Mutating an antibody Fv against a Ruminococcus helix-turn-helix protein

The target is a helix-turn-helix domain-containing protein from Ruminococcus.

Target sequence: MGYRIKSRFIYGQIGQRLKQLRNQKGVSQKVVADYLGVDRSTYTNYEMGTSTMTYVTILMLARYFSVDFNTLLCYDLQTPN

Starting Fv, with each chain numbered sequentially: VH: DVQLQESGPSLVKPSQTLSLTCSVTGDSITRDPWSWIRKFPGNRLEYMGYVDYSGKTYYNPSLKSRISITRDTSKNQYYLDLNSVTTEDTATYYCANPFLPYWGQGTLVTVSA VL: DIVLTQSPATLSVTPGNSVSLSCRASQSVLIFLHWYQQKSHESPRLLIKFVSIRVSGIPSRFSGSGSGTDFTLSINSVETEDFGMYFCQQDNSKPYTFGGGTKLEIK

Co-folded model of the target and the binder:
Amino acid sequence: MGYRIKSRFIYGQIGQRLKQLRNQKGVSQKVVADYLGVDRSTYTNYEMGTSTMTYVTILMLARYFSVDFNTLLCYDLQTPN
Amino acid sequence: DVQLQESGPSLVKPSQTLSLTCSVTGDSITRDPWSWIRKFPGNRLEYMGYVDYSGKTYYNPSLKSRISITRDTSKNQYYLDLNSVTTEDTATYYCANPFLPYWGQGTLVTVSA
Amino acid sequence: DIVLTQSPATLSVTPGNSVSLSCRASQSVLIFLHWYQQKSHESPRLLIKFVSIRVSGIPSRFSGSGSGTDFTLSINSVETEDFGMYFCQQDNSKPYTFGGGTKLEIK
């Protein structure tokens, strides 16, 4: 029970990062969903943090947005300048 | 209705620079990677390189010292420059966003004295 | 460089029959294997991306499968419009490479 709440918070942060990257690229949720081969609602749930992503989906998104896993997964390995 | 159209010379002399333009209509080149791919006689395809939405480039190492891919976002065009060509560079050249996907019609460039 | 070996080089088939085209990578390309069709005097057409994901608008008779180094494009009930060249392509490792192609022709 407690782990679910913490996991959902983490997925919410990753979802917000996905939305930022998508807006930076200037494409709709449907465009990203078509790239992934999923329904738009499935991708929307990734951005909302209500669905988990498989490893394969994460690989595809990192390639799509041209970012490393740290950026996609909201993990900062370095202190801010 | 995205369209890509290659333009440039169909005949280039050895040692010269092959310069091609890809004109893109119906979408902005600032959103996705835009590639150059060529097909040699005998149906062999080679991925030459791309410029991505952030302006970062990738070049096939076999071409690295000879190839340049650039873009002009105000014209919605991107370009291929291939220096010091030889007859082995004779091929049909395609501009493409291969994953959307969109491809130009291709342009045959012959390198001959 | 990752070499993609396609077999057979030529595949003759009567329309209505099913075929499988092979692509083998010299080392793992994970999920970064894609299939293209190219007909005479046309540009390449992406059929399948990431091993098994059919591009929108591609008929369901096309399907892809495989793992790591061994990949298959299947065409169920080949139609006359399907004849042409088929290429696999990897973008797991630079340089990105294409296979040598399989020509699908009428028997």
């Amino acid at each position: 029970m407690g782990y679910r709440i913490k996991s959902r918070f983490i997925y919410g942060q990753i979802g917000q990062r996905l939305k930022q990257l998508r807006n930076q690229k200037g494409v709709s949720q449907k465009v990203v969903a078509d790239y992934l081969g999923v329904d738009r609602s499935t991708y929307t749930n990734y951005e909302m943090g209500t669905s988990t992503m498989t490893y394969v989906t994460i690989l595809m998104l990192a390639r799509y947005f041209s970012v490393d896993f740290n950026t996609l997964l909201c993990y900062d390995l370095q202190t801010p300048n | 209705d995205v369209q890509l159209q290659e333009s440039g010379p169909s005949l280039v002399k050895p040692s010269q620079t092959l310069s091609l333009t890809c004109s893109v209509t119906g979408d902005s080149i600032t959103r996705d990677p835009w590639s150059w791919i060529r097909k040699f006689p005998g149906n062999r395809l080679e991925y030459m390189g791309y410029v991505d939405y952030s302006g970062k480039t990738y070049y096939n190492p076999s071409l690295k010292s000879r190839i340049s891919i650039t873009r002009d976002t105000s014209k919605n065009q991107y370009y291929l420059d291939l220096n010091s060509v030889t007859t082995e560079d004779t091929a049909t050249y395609y501009c493409a966003n291969p994953f959307l996907p969109y491809w130009g019609q291709g342009t045959l460039v012959t390198v001959s004295a | 460089d990752i070499v993609l070996t396609q077999s057979p080089a030529t595949l003759s088939v009567t329309p209505g029959n099913s075929v499988s085209l092979s692509c083998r990578a010299s080392q793992s390309v994970l999920i970064f294997l894609h299939w293209y069709q190219q007909k005479s005097h046309e540009s390449p057409r992406l059929l399948i991306k990431f091993v098994s994901i059919r591009v929108s608008g591609i008929p369901s008779r096309f399907s892809g499968s495989g793992s790591g180094t061994d990949f298959t494009l299947s065409i169920n009930s080949v139609e006359t419009e399907d004849f042409g060249m088929y290429f696999c392509q990897q973008d797991n490792s630079k340089p990105y490479t294409f296979g040598g192609g399989t020509k699908l022709e009428i028997k």

All structures and binding effects described here are inferred by computation, and none has been measured.

With the starting Fv as the reference, what does light F50V in CDR-L2 do?

Prediction: The design scores far below the reference. Light Phe50 rests against target Tyr35 and Met60, and with valine no reliable binding pose emerges. In these surroundings, the smaller side chain probably covers too little of that hydrophobic surface. The mutation is dropped.

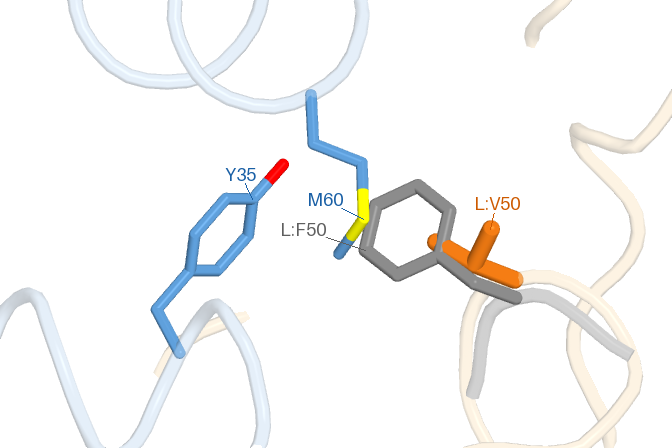
Light F50V beside target Tyr35 and Met60, with the old side chain in gray, the new one in orange and target residues in blue. Throughout, dashed lines are the polar contacts of just the one model drawn; the discussion ignores those that don't recur across predictions.

How do light I31D, F32W, K49M and D91Y fare together?

Prediction: They underperform badly in silico and are discarded. In the reference, light Ile31 touches target Val56 and Leu59, and light Phe32 touches target Leu59 and Arg63. Light Lys49 hydrogen-bonds to the backbone of target Asp34 and Tyr35, while light Asp91 forms a salt bridge with target Arg63. The mutant cannot be placed with confidence. Lost polar bonds or a charge facing hydrophobic residues could be responsible.

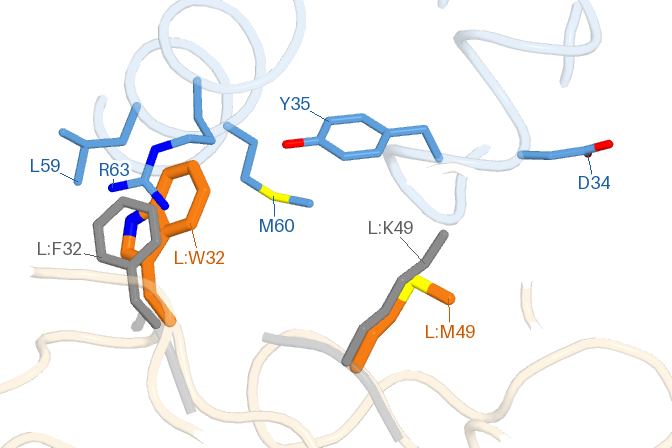
Light F32W and K49M, overlaid on the reference pose near target Asp34, Tyr35, Leu59 and Arg63.

What happens with heavy P98Y in CDR-H3?

Prediction: This design is predicted to bind more tightly and becomes the reference. Heavy Pro98 has no lasting target contact, whereas tyrosine reaches target Arg63 with a hydrogen bond. Neighboring heavy Phe99 gains contact with target Tyr64, although heavy Tyr53 lets go of target Phe65. The benefit may come from the new bond or from the loop resettling without its rigid proline.

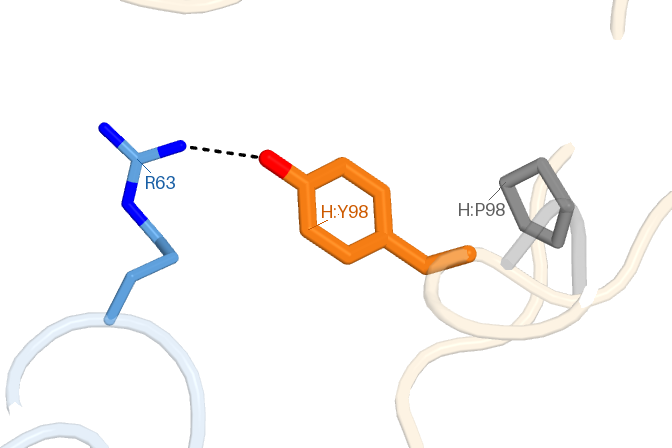
Heavy P98Y with target Arg63.

What comes of combining heavy R31S with light I31F, K49R and F50S?

Prediction: The combination scores below the reference and is set aside. Heavy Ser31 preserves the backbone hydrogen bond to target Lys25, and light Phe31 still meets target Val56 and Leu59. However, light Ser50 loses target Tyr35, light Arg49 bonds to the backbone of target Tyr35 but not Asp34, and heavy Tyr98 loses its hydrogen bond. No single loss can be blamed.

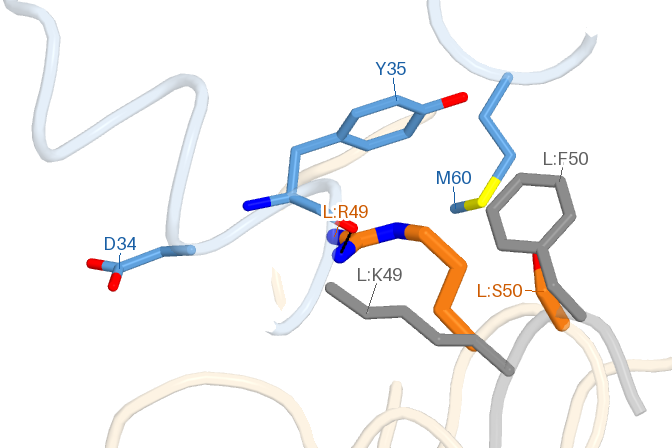
Light K49R and F50S with target Asp34, Tyr35 and Met60.

What is the effect of light I53R in CDR-L2?

Prediction: The mutation is predicted to be harmful, so isoleucine stays. Arginine keeps the contact with target Met60 and adds a hydrogen bond to the backbone of target Leu36, while heavy Leu100 picks up target Tyr35. These gains do not explain the decline.

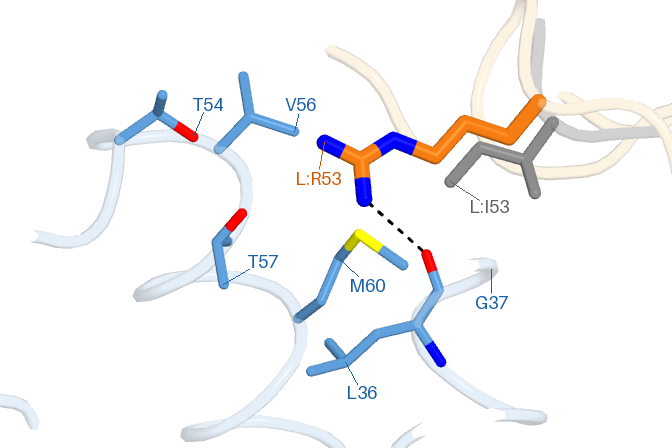
Light I53R among target Leu36, Thr54, Thr57 and Met60.

How does a design with heavy Y98P, heavy F99Y and light I53L compare?

Prediction: It underperforms in silico and is not kept. Restoring heavy Pro98 removes the hydrogen bond to target Arg63. Heavy Phe99 lies against target Tyr35, Arg63 and Tyr64, but its tyrosine replacement finds no stable contact. Light Leu53 still touches target Met60, and heavy Tyr53 regains its bond to target Phe65, so the disengagement of CDR-H3 seems the likelier cause.

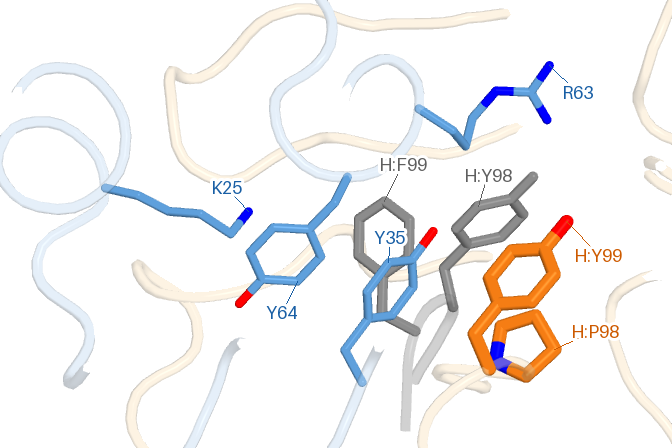
Heavy F99Y and Y98P with target Lys25, Tyr35, Arg63 and Tyr64.

What follows from heavy D32G, heavy F99I and light F32H?

Prediction: The design is predicted to bind far more weakly, and the reference stands. Glycine cannot reproduce the salt bridge between heavy Asp32 and target Lys25. The heavy Phe99 and light Phe32 rings, which both lie against target Arg63, give way to a branched side chain and a more polar ring. With no dependable pose, each is only a possible cause.

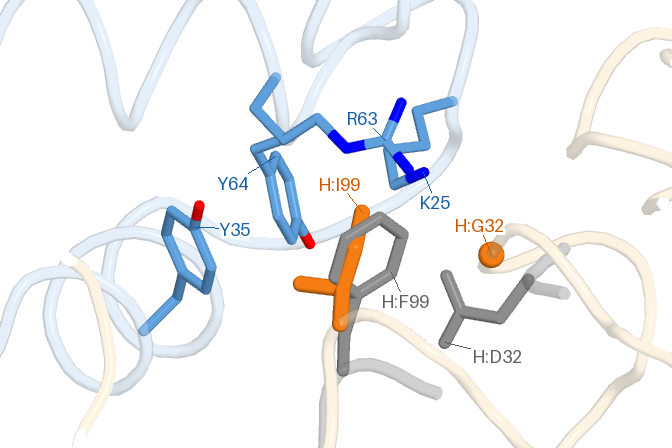
Heavy F99I and D32G with target Lys25, Tyr35, Arg63 and Tyr64.

What does light I31T in CDR-L1 do?

Prediction: It scores below the reference and is dropped. Isoleucine sits against target Val56 and Leu59, whereas threonine only grazes Val56. Its polar hydroxyl is probably a poor match for this hydrophobic patch.

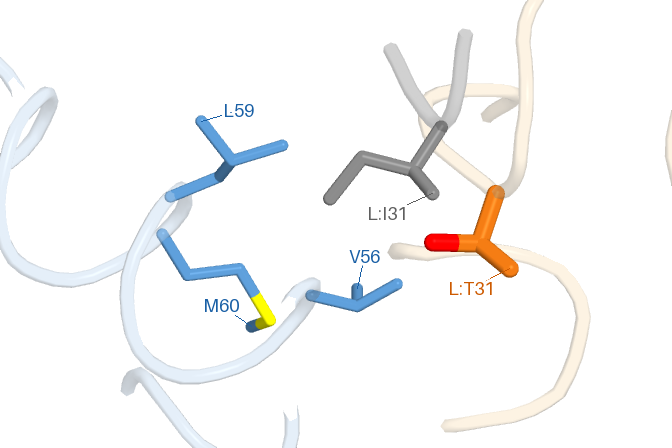
Light I31T near target Val56, Leu59 and Met60.

What if light I31Q, K49G, F50I and D91Q are made together?

Prediction: The set is predicted to be very harmful and is discarded. It removes the light-chain lysine that bonds to the backbone of target Asp34 and Tyr35, and the charge that pairs with target Arg63. It also alters the side chains covering target Val56, Leu59 and Met60. The modelled complex is too uncertain to show what replaces these contacts.

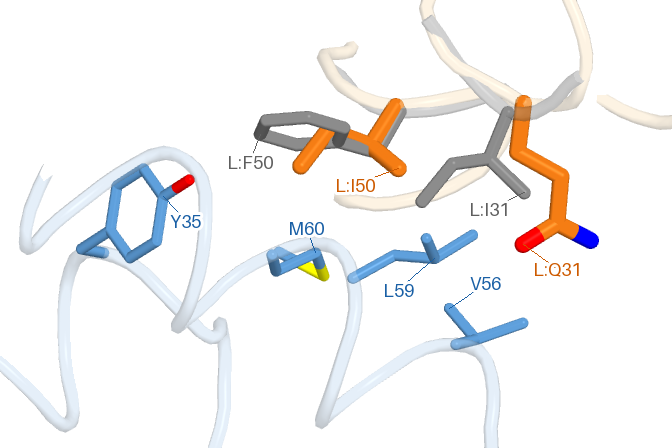
Light F50I and I31Q, overlaid on the reference pose near target Tyr35, Val56, Leu59 and Met60.

How does the Fv respond to heavy Y98L with light I31S and F32P?

Prediction: It scores far below the reference, which is retained. Leucine cannot make the hydrogen bond of heavy Tyr98 to target Arg63. Serine and proline offer less surface to target Val56, Leu59 and Arg63, and proline may distort CDR-L1. These are inferences, since no convincing pose is found.

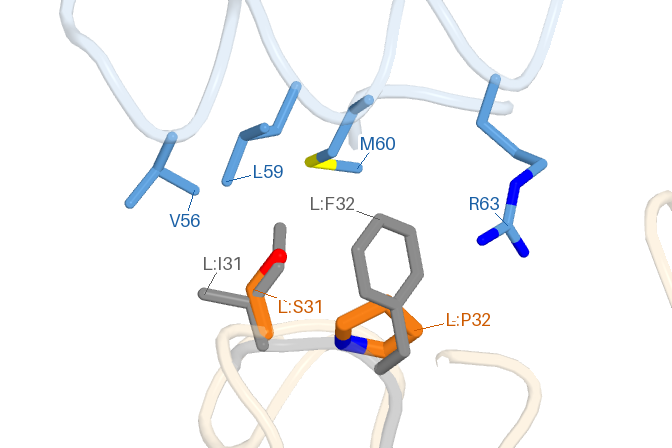
Light I31S and F32P, overlaid on the reference pose near target Val56, Leu59, Met60 and Arg63.

What do light I31F, F32W, F50V and S93N do as a group?

Prediction: The design outperforms the reference in silico by a wide margin and replaces it. Light Phe31 adds target Tyr55 to Val56 and Leu59. Light Trp32 spans target Leu59, Met60 and Arg63, where the outgoing phenylalanine touches only Arg63. Light Val50 keeps target Met60 but gives up Tyr35, which heavy Leu100 now meets. Light position 93 makes no steady contact before or after. Heavy Tyr53 gains target Ser66, and heavy Tyr98 loses its hydrogen bond.

F50V alone is predicted to be very harmful, so the larger CDR-L1 rings may compensate for it, although no mutation can be credited individually.

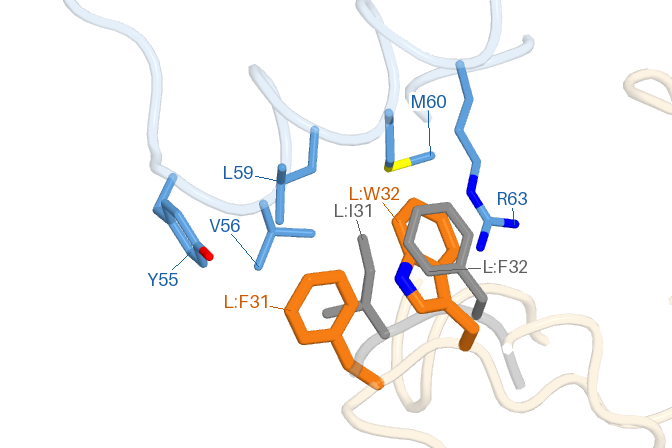
Light I31F and F32W with target Tyr55, Val56, Leu59, Met60 and Arg63.

What difference does light F31V make?

Prediction: The mutation is predicted to be harmless but brings no clear gain, so phenylalanine stays. Valine loses the ring's contacts with target Tyr55, Val56 and Leu59. They appear dispensable here, perhaps because light Trp32 covers the same helix.

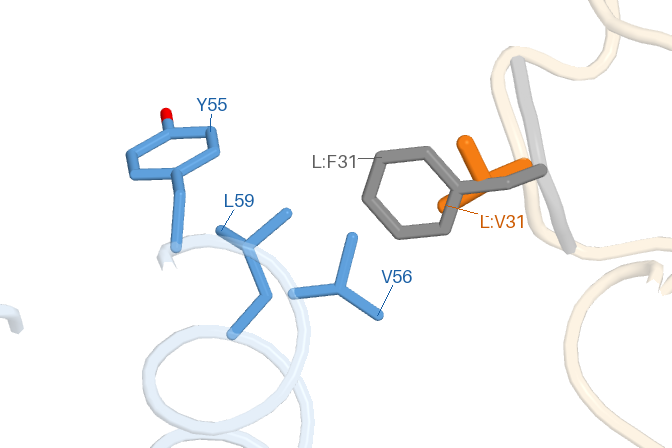
Light F31V near target Tyr55, Val56 and Leu59.

What results from heavy D32W with light K49Y and D91Y?

Prediction: The design is predicted to bind much more weakly and is set aside. Bulky, uncharged rings replace the aspartates paired with target Lys25 and Arg63, and the lysine bonded to the backbone of target Asp34 and Tyr35. No trustworthy pose remains, plausibly through lost charge pairing, crowding or both.

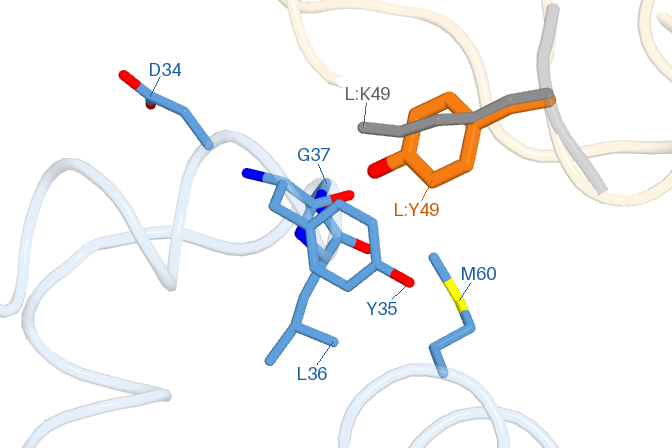
Light K49Y, overlaid on the reference pose near target Asp34, Tyr35, Leu36 and Met60.

How do heavy R31S, heavy L100T and light V50F fare?

Prediction: They score below the reference and are not carried forward. Heavy Ser31 keeps the backbone bond to target Lys25 but loses target Gly26, and heavy Thr100 loses target Tyr35. Light Phe50 touches target Tyr35 and Met60, and heavy Tyr98 recovers its bond. Meanwhile light Trp32 and Ile53 lose target Met60, and light Phe31 trades target Tyr55 for Met60. The restored ring may compete with its neighbors, though the heavy mutations could matter as much.

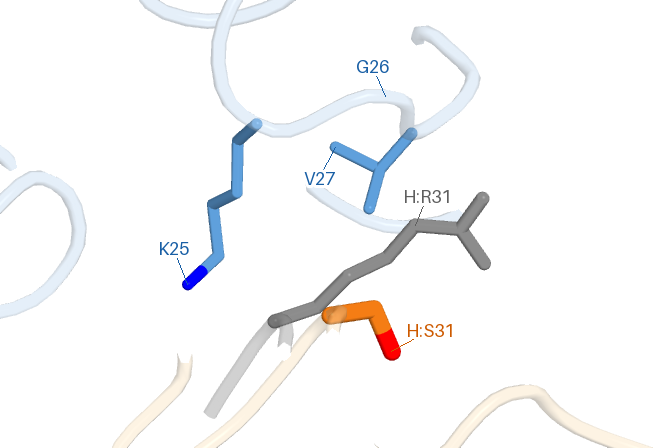
Heavy R31S with target Lys25, Gly26 and Val27.

What happens when heavy Y53S joins light K49R and I53R?

Prediction: The design is predicted to bind more tightly and becomes the reference. Light Arg49, a framework residue, keeps the bonds to the backbone of target Asp34 and Tyr35 and also lies against target Tyr35 and Met60. Light Arg53 retains target Met60 and hydrogen-bonds to target Thr54, Thr57 and the Leu36 backbone. Heavy Ser53 gives up target Ser66 and heavy Leu100 leaves target Tyr35, while heavy Arg31 settles against target Lys25 and Val27.

Arginine's long stem and hydrogen-bonding tip may suit this mixed surface. Yet I53R alone underperforms in silico in an earlier reference, so any benefit seems to depend on its surroundings.

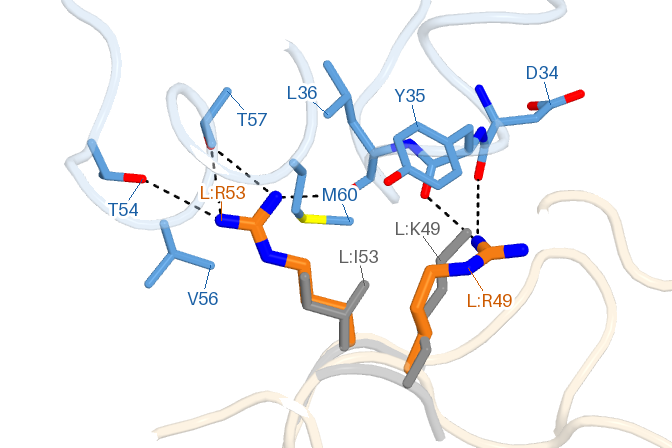
Light K49R and I53R with target Asp34, Tyr35, Leu36, Thr54, Thr57 and Met60.

This last design is the best overall and is predicted to bind far more tightly than the start, with a confidently modelled interface. It carries heavy Y53S and P98Y, and light I31F, F32W, K49R, F50V, I53R and S93N.

Final Fv: VH: DVQLQESGPSLVKPSQTLSLTCSVTGDSITRDPWSWIRKFPGNRLEYMGYVDSSGKTYYNPSLKSRISITRDTSKNQYYLDLNSVTTEDTATYYCANYFLPYWGQGTLVTVSA VL: DIVLTQSPATLSVTPGNSVSLSCRASQSVLFWLHWYQQKSHESPRLLIRVVSRRVSGIPSRFSGSGSGTDFTLSINSVETEDFGMYFCQQDNNKPYTFGGGTKLEIK

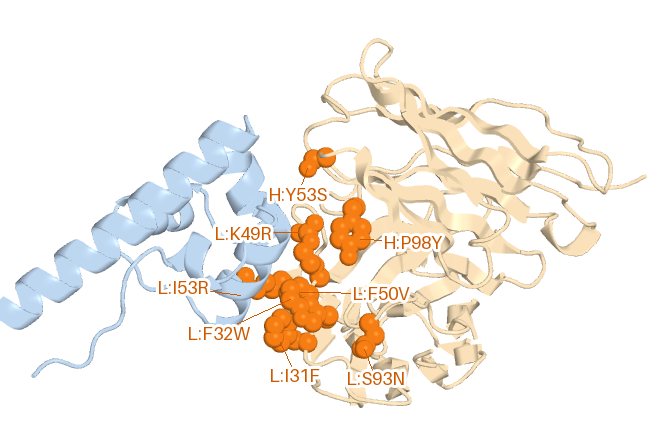
The whole final complex, with the target in pale blue, the binder in pale orange and side chains that differ from the start as orange spheres.

For this target, the predictions favor hydrophobic cover flanked by charged side chains. Heavy Phe99 supplies a ring for target Tyr35, Arg63 and Tyr64. Light Trp32 covers target Leu59, Met60 and Arg63, accompanied by the small light Val50. Light position 31 appears to prefer a nonpolar residue, which need not be large once Trp32 is present.

Around these, the predictions favor acidic residues at heavy 32 and light 91, facing target Lys25 and Arg63. They also favor heavy Arg31 along the target loop following Lys25, and arginines together at light 49 and 53, donating hydrogen bonds to the target backbone from Asp34 to Leu36 and to target Thr54 and Thr57.

They disfavor polar residues at light 31 and shrinking light 50 on its own. Designs that replace the aspartates or heavy Phe99, or remove the charge at light 49, also score poorly, although that evidence comes only from combined mutations.